Interviewer: The target is the bacterial thiamine biosynthesis protein ThiS.

Target sequence: MIIYLNGEEHQIEAGTSLTTLVSGLVADPRGVAIERNRIIVMKSQWDQTILADGDQLEFVQFVGGG

Starting binder: NQHQQQAGLSEGERAEEARFERQMQRFMRPALRKVKQYQRARRRSLAEAKAILAEIRQMVADFLAKTPPRFKAIAERIIEDHFGGVPQ

This is the structural model for those sequences.
Amino acid sequence: MIIYLNGEEHQIEAGTSLTTLVSGLVADPRGVAIERNRIIVMKSQWDQTILADGDQLEFVQFVGGG
Amino acid sequence: NQHQQQAGLSEGERAEEARFERQMQRFMRPALRKVKQYQRARRRSLAEAKAILAEIRQMVADFLAKTPPRFKAIAERIIEDHFGGVPQ
Repeated sequence: MIIYLNGEEHQIEAGTSLTTLVSGLVADPRGVAIERNRIIVMKSQWDQTILADGDQLEFVQFVGGG
Repeated sequence: NQHQQQAGLSEGERAEEARFERQMQRFMRPALRKVKQYQRARRRSLAEAKAILAEIRQMVADFLAKTPPRFKAIAERIIEDHFGGVPQ
């Protein structure tokens, strides 16, 4: 199935969770924020959030000061 | 509501959770936009980037201040998960 990540088309396997997607994008998910179809999805919800065909995702990782 | 007063696991508690969810969304959406602005500023100006970072820290502080005691631990977890060095 196809999703859009930061405006770019990505083909992924059906049944992919947000946790699985993020694991493929970064090694350390600290500071990651994801907006799915204009709604922020909290990290606590990533395991239960199964991506659907055509989902519009915005991904950013904030690694600011410490 | 007696369940709300006695056990804290009632329809009233679900309403409070929904209100907190809305508050969290109202905080997180603008904060995500600020993070994008910060990342752009880092490429242009250290002074500008530091000013935006201070704004993000203020937004985090305001969110925590408005968070009811019942949800403080959850709010702190959200900040740690999504702002991994800013509020710390």

Designer: All structures and binding effects here are computed, not measured.

Interviewer: If the Arg19Glu, Gln39Asn mutant were built, would it beat the starting binder?

Designer: Most likely yes, by prediction, so it becomes the working design. On binder helix 1, the shorter Asn39 keeps glutamine's hydrogen bond to the backbone of target Gln61. Position 19 has no steady contact either way, so the contacts leave the gain unexplained.

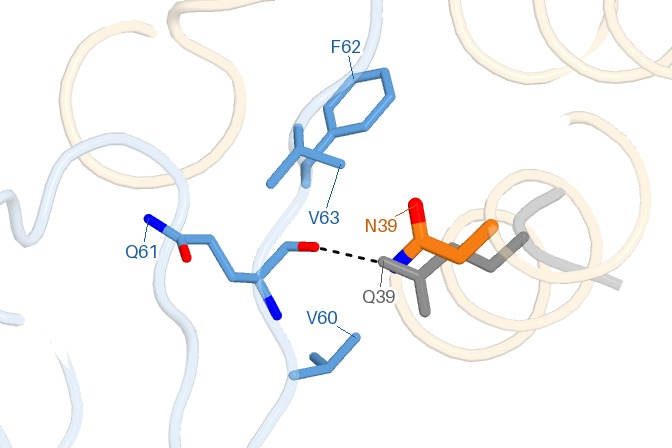
Gln39Asn, old side chain gray and new orange, with target Val60, Gln61, Phe62 and Val63 in blue. In every panel, a dashed line is a polar contact in that particular model; the description keeps to bonds found in a majority of the models.

Interviewer: Does adding His3Phe, Ala31Met and Glu80Arg give a stronger binder or a weaker one?

Designer: A far stronger one, as modelled, and all three carry forward. None of these positions steadily touches the target, before or after. Elsewhere, binder Leu32 gains packing against target Ile34, and binder Arg33 a salt bridge to target Glu35, so the benefit may be indirect.

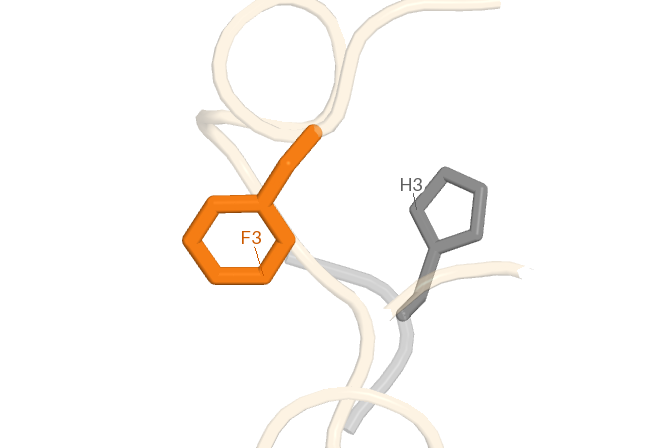
His3Phe, with the old binder laid onto the new pose and no target residue close enough to draw.

Interviewer: How do Leu32Gln and Arg42Glu alter recognition of the target?

Designer: Predicted recognition worsens sharply. In the working design, Leu32 on helix 1 sits against target Ala33, Ile34 and Val60, while binder Arg42 grazes target Val63. The mutant cannot be placed reliably. Burying a polar amide in that hydrophobic patch is a plausible cause, though Arg42Glu may contribute.

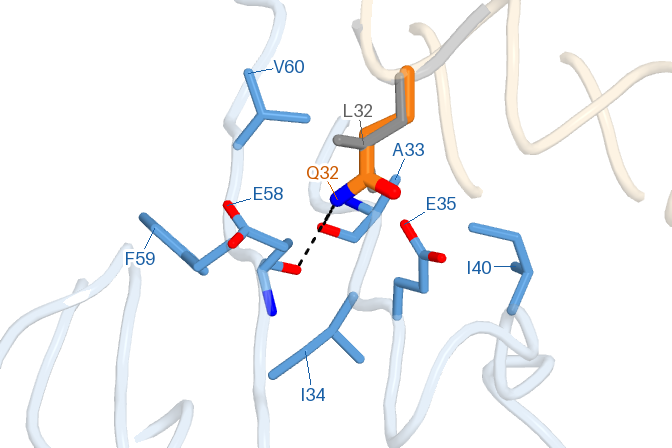
Leu32Gln among target residues including Ala33, Ile34 and Val60.

Interviewer: Do Gln25Met, Met28Arg and His82Met improve binding?

Designer: No, predicted binding is much worse, with no dependable arrangement of the complex. Binder Gln25 normally hydrogen-bonds to the backbone of target Ile40, and His82, on binder helix 3, to the backbones of target Val32 and Lys43. Methionine cannot replace those bonds. Met28Arg also puts a charge where the binder rested on target Ile40 and Met42. Any of these could hurt.

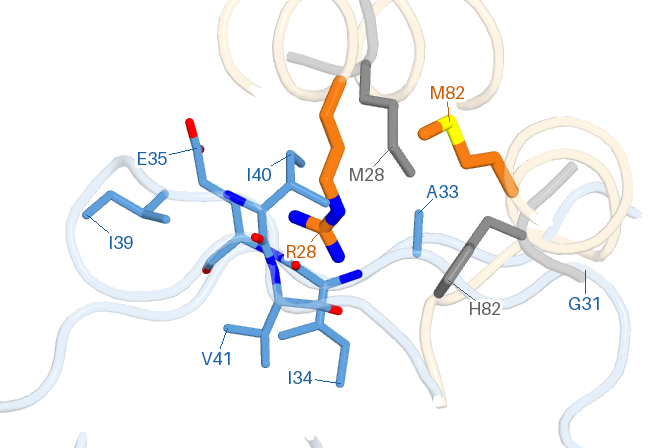
His82Met and Met28Arg laid onto the earlier pose, near target Gly31, Ala33 and Ile40.

Interviewer: What would you expect Asn1Ser and Ile56Leu to do to binding strength?

Designer: I expect them to strengthen it, and both join the working design. Position 1 has no steady contact in either form. On helix 2, Leu56 brushes target Phe62 where isoleucine had no lasting contact, and binder Val86 now packs against that ring too. A snugger hydrophobic fit may be the reason.

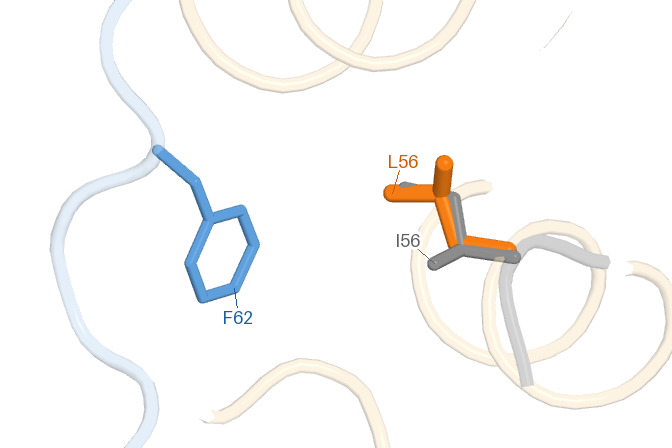
Ile56Leu beside target Phe62.

Interviewer: How does the Gln25Asn, Gly85Asp, Val86Leu mutant compare with the working design in affinity?

Designer: It is predicted to fall short. Asn25 retains the bond and packing with target Ile40, and Leu86 still meets target Phe62. Asp85, in the binder's terminal loop, loses only glycine's faint touch on that ring. Such small differences offer no clear explanation.

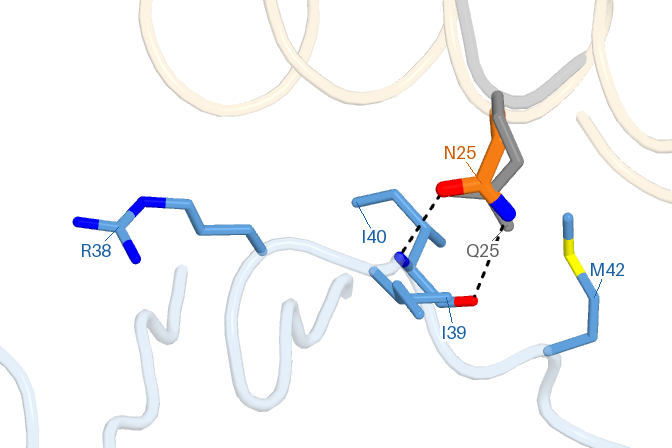
Gln25Asn with target Arg38, Ile39, Ile40 and Met42.

Interviewer: Would a mutant with Arg29Lys, Phe83Val and Val86Phe beat the working design?

Designer: Probably not; it is predicted to fall far short. On helix 1, Lys29 keeps arginine's bond to the backbone of target Arg38 but loses the salt bridge to target Glu35, suggesting charge alone is insufficient. The smaller Val83 gives up packing against target Ala33, while Phe86 stays on target Phe62. Binder Met28 and Leu32 also lose some packing, so the cause may be shared.

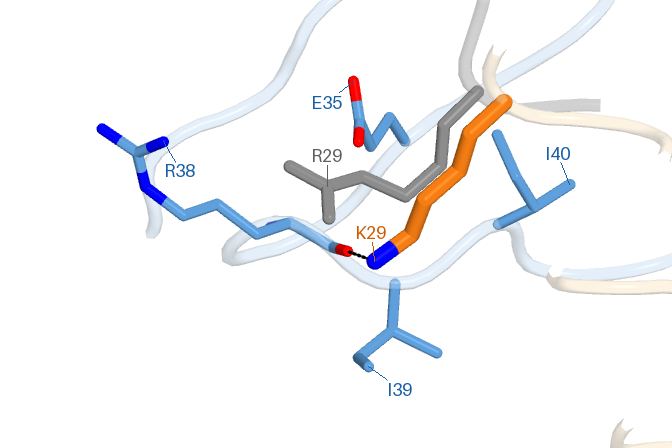
Arg29Lys with target Glu35, Arg38, Ile39 and Ile40.

Interviewer: Is the Gln25Glu, Val35Thr, Gly85Asp mutant stronger or weaker?

Designer: Weaker, by prediction. Glu25 still bonds to target Ile40, Thr35 still lies against target Val60 and Phe62, and Asp85 skims target Phe62 and Gly65. Binder Arg29 stops packing against target Arg38. With most contacts preserved, the cost may come from adding polar groups beside hydrophobic surface.

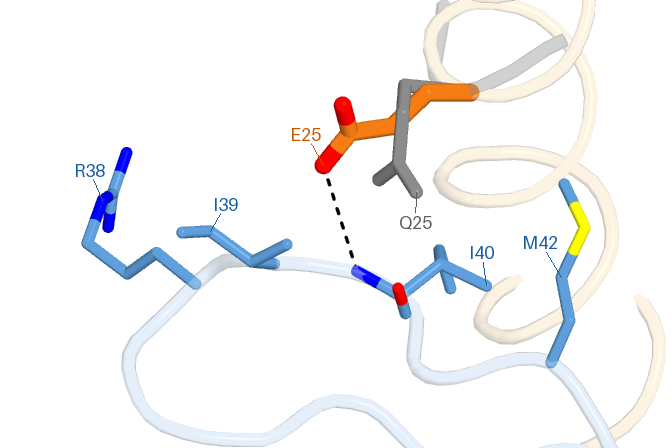
Gln25Glu with target Arg38, Ile39, Ile40 and Met42.

Interviewer: How do Leu32Glu, Arg33Met and Tyr38Ile change recognition?

Designer: Modelled recognition becomes much worse, and the binder's placement is uncertain. Leu32 was packed against target Ala33, Ile34, Glu58 and Val60, so glutamate would face both nonpolar surface and a like charge. The other edits remove an arginine grazing target Glu35 and an aromatic ring against target Phe62, which may also matter.

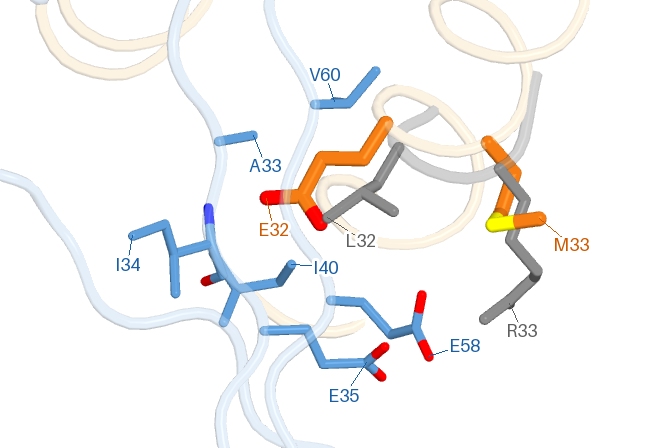
Leu32Glu and Arg33Met laid onto the earlier pose, near target Ala33, Ile34, Glu35, Glu58 and Val60.

Interviewer: Do Arg29Gln and Arg42Phe improve binding?

Designer: No, computed binding is far worse. Gln29 trades the salt bridge with target Glu35 for a hydrogen bond, while Phe42 contacts target Val63 as arginine did. Some new contacts form, but binder Gln25, Leu32 and Val35 lose packing on target Ile40, Ile34 and Val60, respectively. The new contacts apparently cannot compensate.

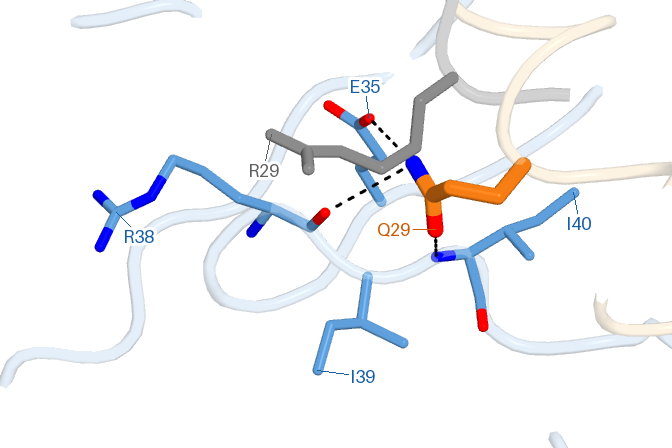
Arg29Gln with target Glu35, Arg38, Ile39 and Ile40.

Interviewer: What should Arg29Phe, Leu53Glu and Ile78Phe do to binding strength?

Designer: I expect them to weaken it greatly. Phe29 covers arginine's patch without its salt bridge or backbone bond. On helix 2, Glu53 swaps leucine's packing against target Phe62 for a bond to the backbone of target Gly65. Phe78 remains on target Met42. Both the first two substitutions seem to mismatch their surroundings, though neither is tested alone.

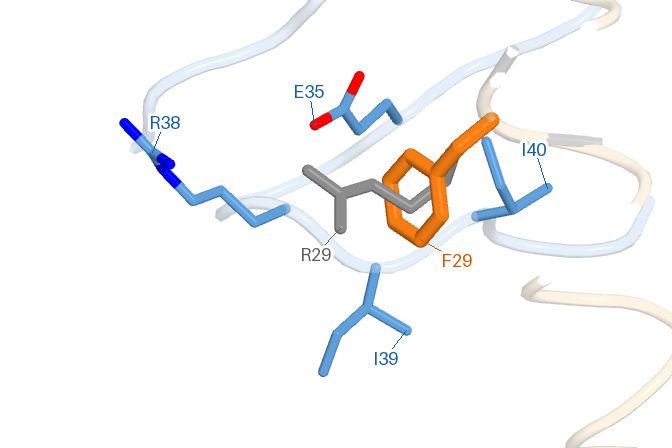
Arg29Phe with target Glu35, Arg38, Ile39 and Ile40.

Interviewer: How does the affinity of the Gln25Tyr, Leu53Met mutant compare?

Designer: It falls far below the working design in the predictions. Tyr25 lies against target Ile40 and Met42 but loses glutamine's backbone bond, and binder Arg29 loses its own bond to target Arg38. Met53 preserves contact with target Phe62. The bulky tyrosine may be disturbing its neighbour one helical turn away.

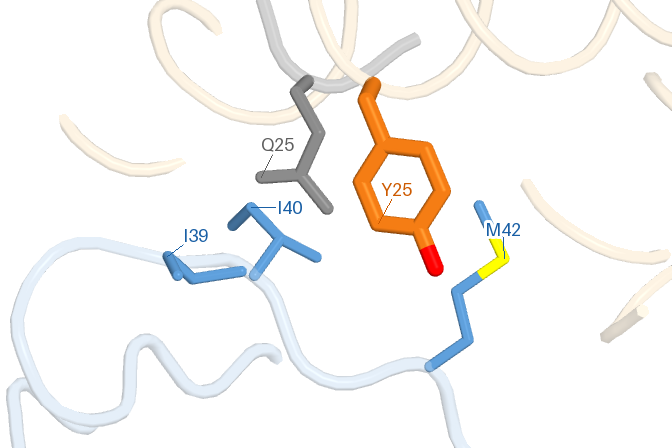
Gln25Tyr with target Ile39, Ile40 and Met42.

Interviewer: If built, would the Val35Leu, Gly85Pro mutant beat the working design?

Designer: Probably not; its predicted binding is weaker. Leu35 meets target Val60 and Phe62 just as valine did, and Pro85 packs against target Gly31 and Phe62, where glycine made little contact. The contacts don't explain the loss, though crowding or a stiffened loop might.

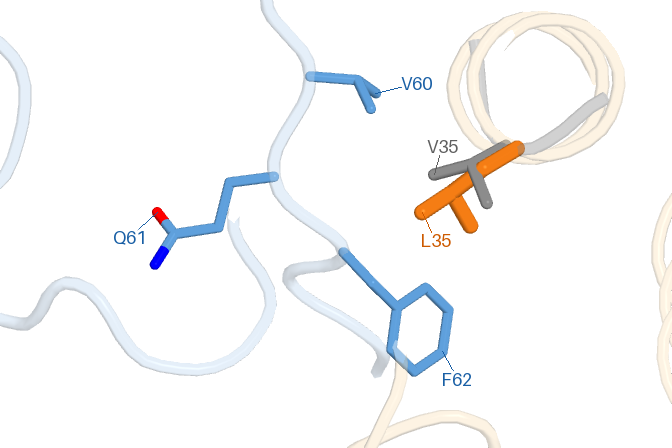
Val35Leu with target Val60, Gln61 and Phe62.

Interviewer: Do Gln25Asn and Val86Leu, keeping Gly85, make a stronger or weaker binder?

Designer: A weaker one, as modelled, so this pair loses ground even without Gly85Asp. Asn25 keeps the backbone bond to target Ile40 but here loses the packing, while Leu86 stays against target Phe62. Binder Asp81 also slips off target Lys43. Glutamine's longer reach may help, but the two edits remain unseparated.

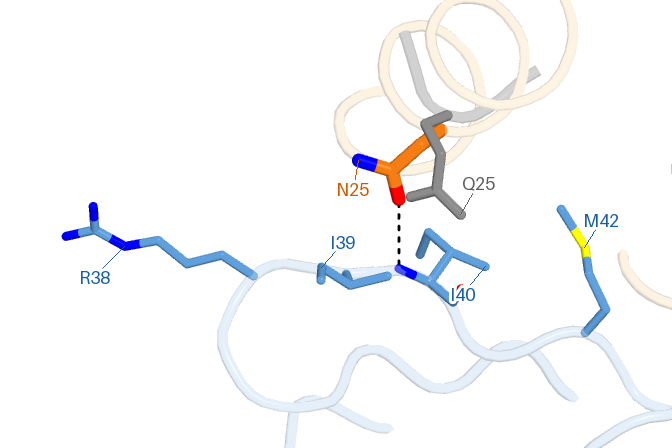
Gln25Asn with target Arg38, Ile39, Ile40 and Met42.

Interviewer: How do Met28Pro and His82Tyr affect recognition?

Designer: Predicted recognition deteriorates badly, and no trustworthy complex emerges. Proline probably disrupts helix 1 where methionine covered target Ile40 and Met42. Tyrosine may be too large for histidine's site against target Met42, Lys43 and Trp46, and unable to reproduce its backbone bonds.

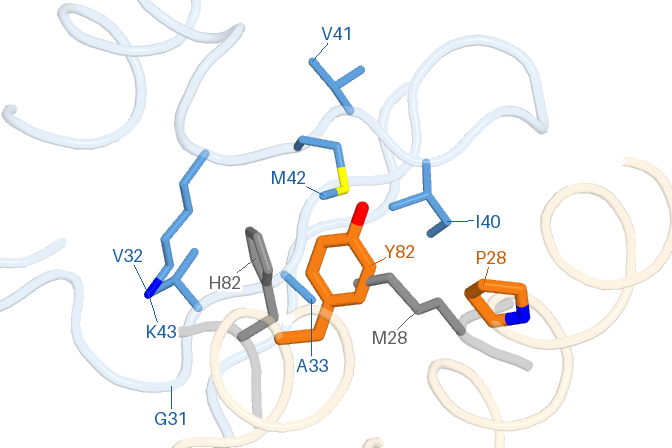
His82Tyr and Met28Pro near target Val32, Ile40, Met42 and Lys43.

Interviewer: Do Arg29Asn and Asp81Ile improve binding?

Designer: No, they are predicted to make it far worse. On helix 3, Ile81 keeps aspartate's packing against target Lys43 and its main-chain bond to target Gly31. Asn29, however, only skims target Glu35, Arg38 and Ile40, so losing arginine's reach and charge is the likelier cause.

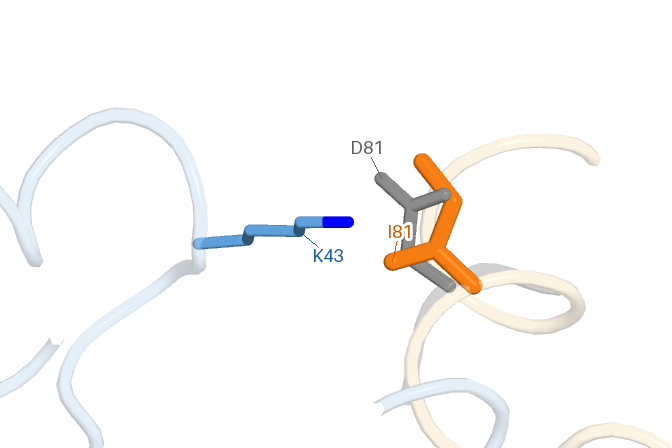
Asp81Ile beside target Lys43.

Interviewer: What would you expect from Arg33Ala, Gly85Ile and Val86Ala?

Designer: I expect weaker binding. Ala33 loses a faint contact with target Glu35. Ile85 gains packing against target Phe62 as Ala86 gives it up, and binder Ile78 and Asp81 lose their packing on target Met42 and Lys43. Shifting the loop's grip may unsettle helix 3.

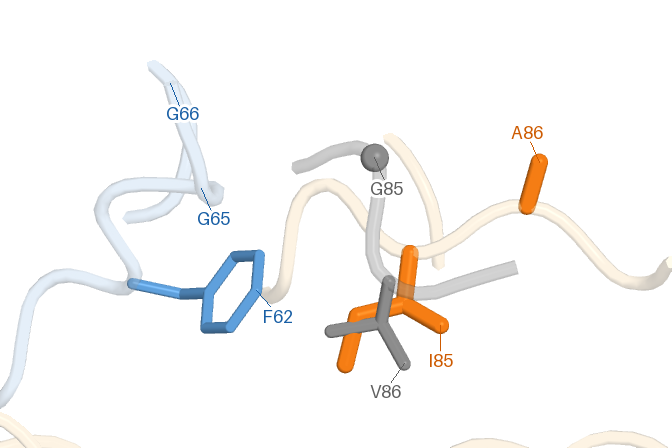
Gly85Ile and Val86Ala with target Phe62, Gly65 and Gly66.

Interviewer: Which design comes out best overall?

Designer: The working design carrying Asn1Ser, His3Phe, Arg19Glu, Ala31Met, Gln39Asn, Ile56Leu and Glu80Arg. It is predicted to bind far better than the start, with a confidently modelled interface.

Final sequence: SQFQQQAGLSEGERAEEAEFERQMQRFMRPMLRKVKQYNRARRRSLAEAKAILAELRQMVADFLAKTPPRFKAIAERIIRDHFGGVPQ

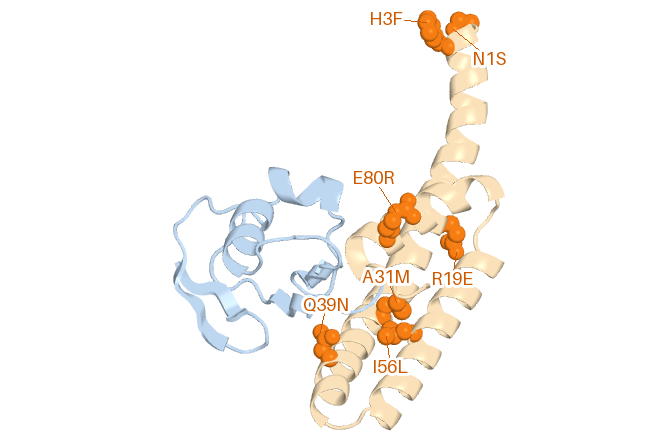
The final complex, target pale blue and binder pale orange, with side chains that differ from the start as orange spheres.

Interviewer: What does this target want from a binder?

Designer: The predictions favor hydrophobic packing backed by hydrogen bonds to the target's backbone. Binder Met24, Met28 and Ile78 cover target Met42, and binder Leu32 sits on target Ala33, Ile34 and Val60. Binder Val35, Tyr38, Leu53 and Val86 surround target Phe62, with binder Leu56 close by.

For polar contacts, they favor glutamine at 25, asparagine at 39 and histidine at 82 to reach the target's backbone, plus arginine at 29 and lysine at 36 to pair with target Glu35 and Glu58.

Because the edits come in groups, individual preferences are inferences. Still, the predictions argue against polar residues at 32, charge or proline at 28, replacing Gln25, Arg29 or His82, and reworking the loop at 85 and 86. Every mutant with a predicted gain leaves those residues in place.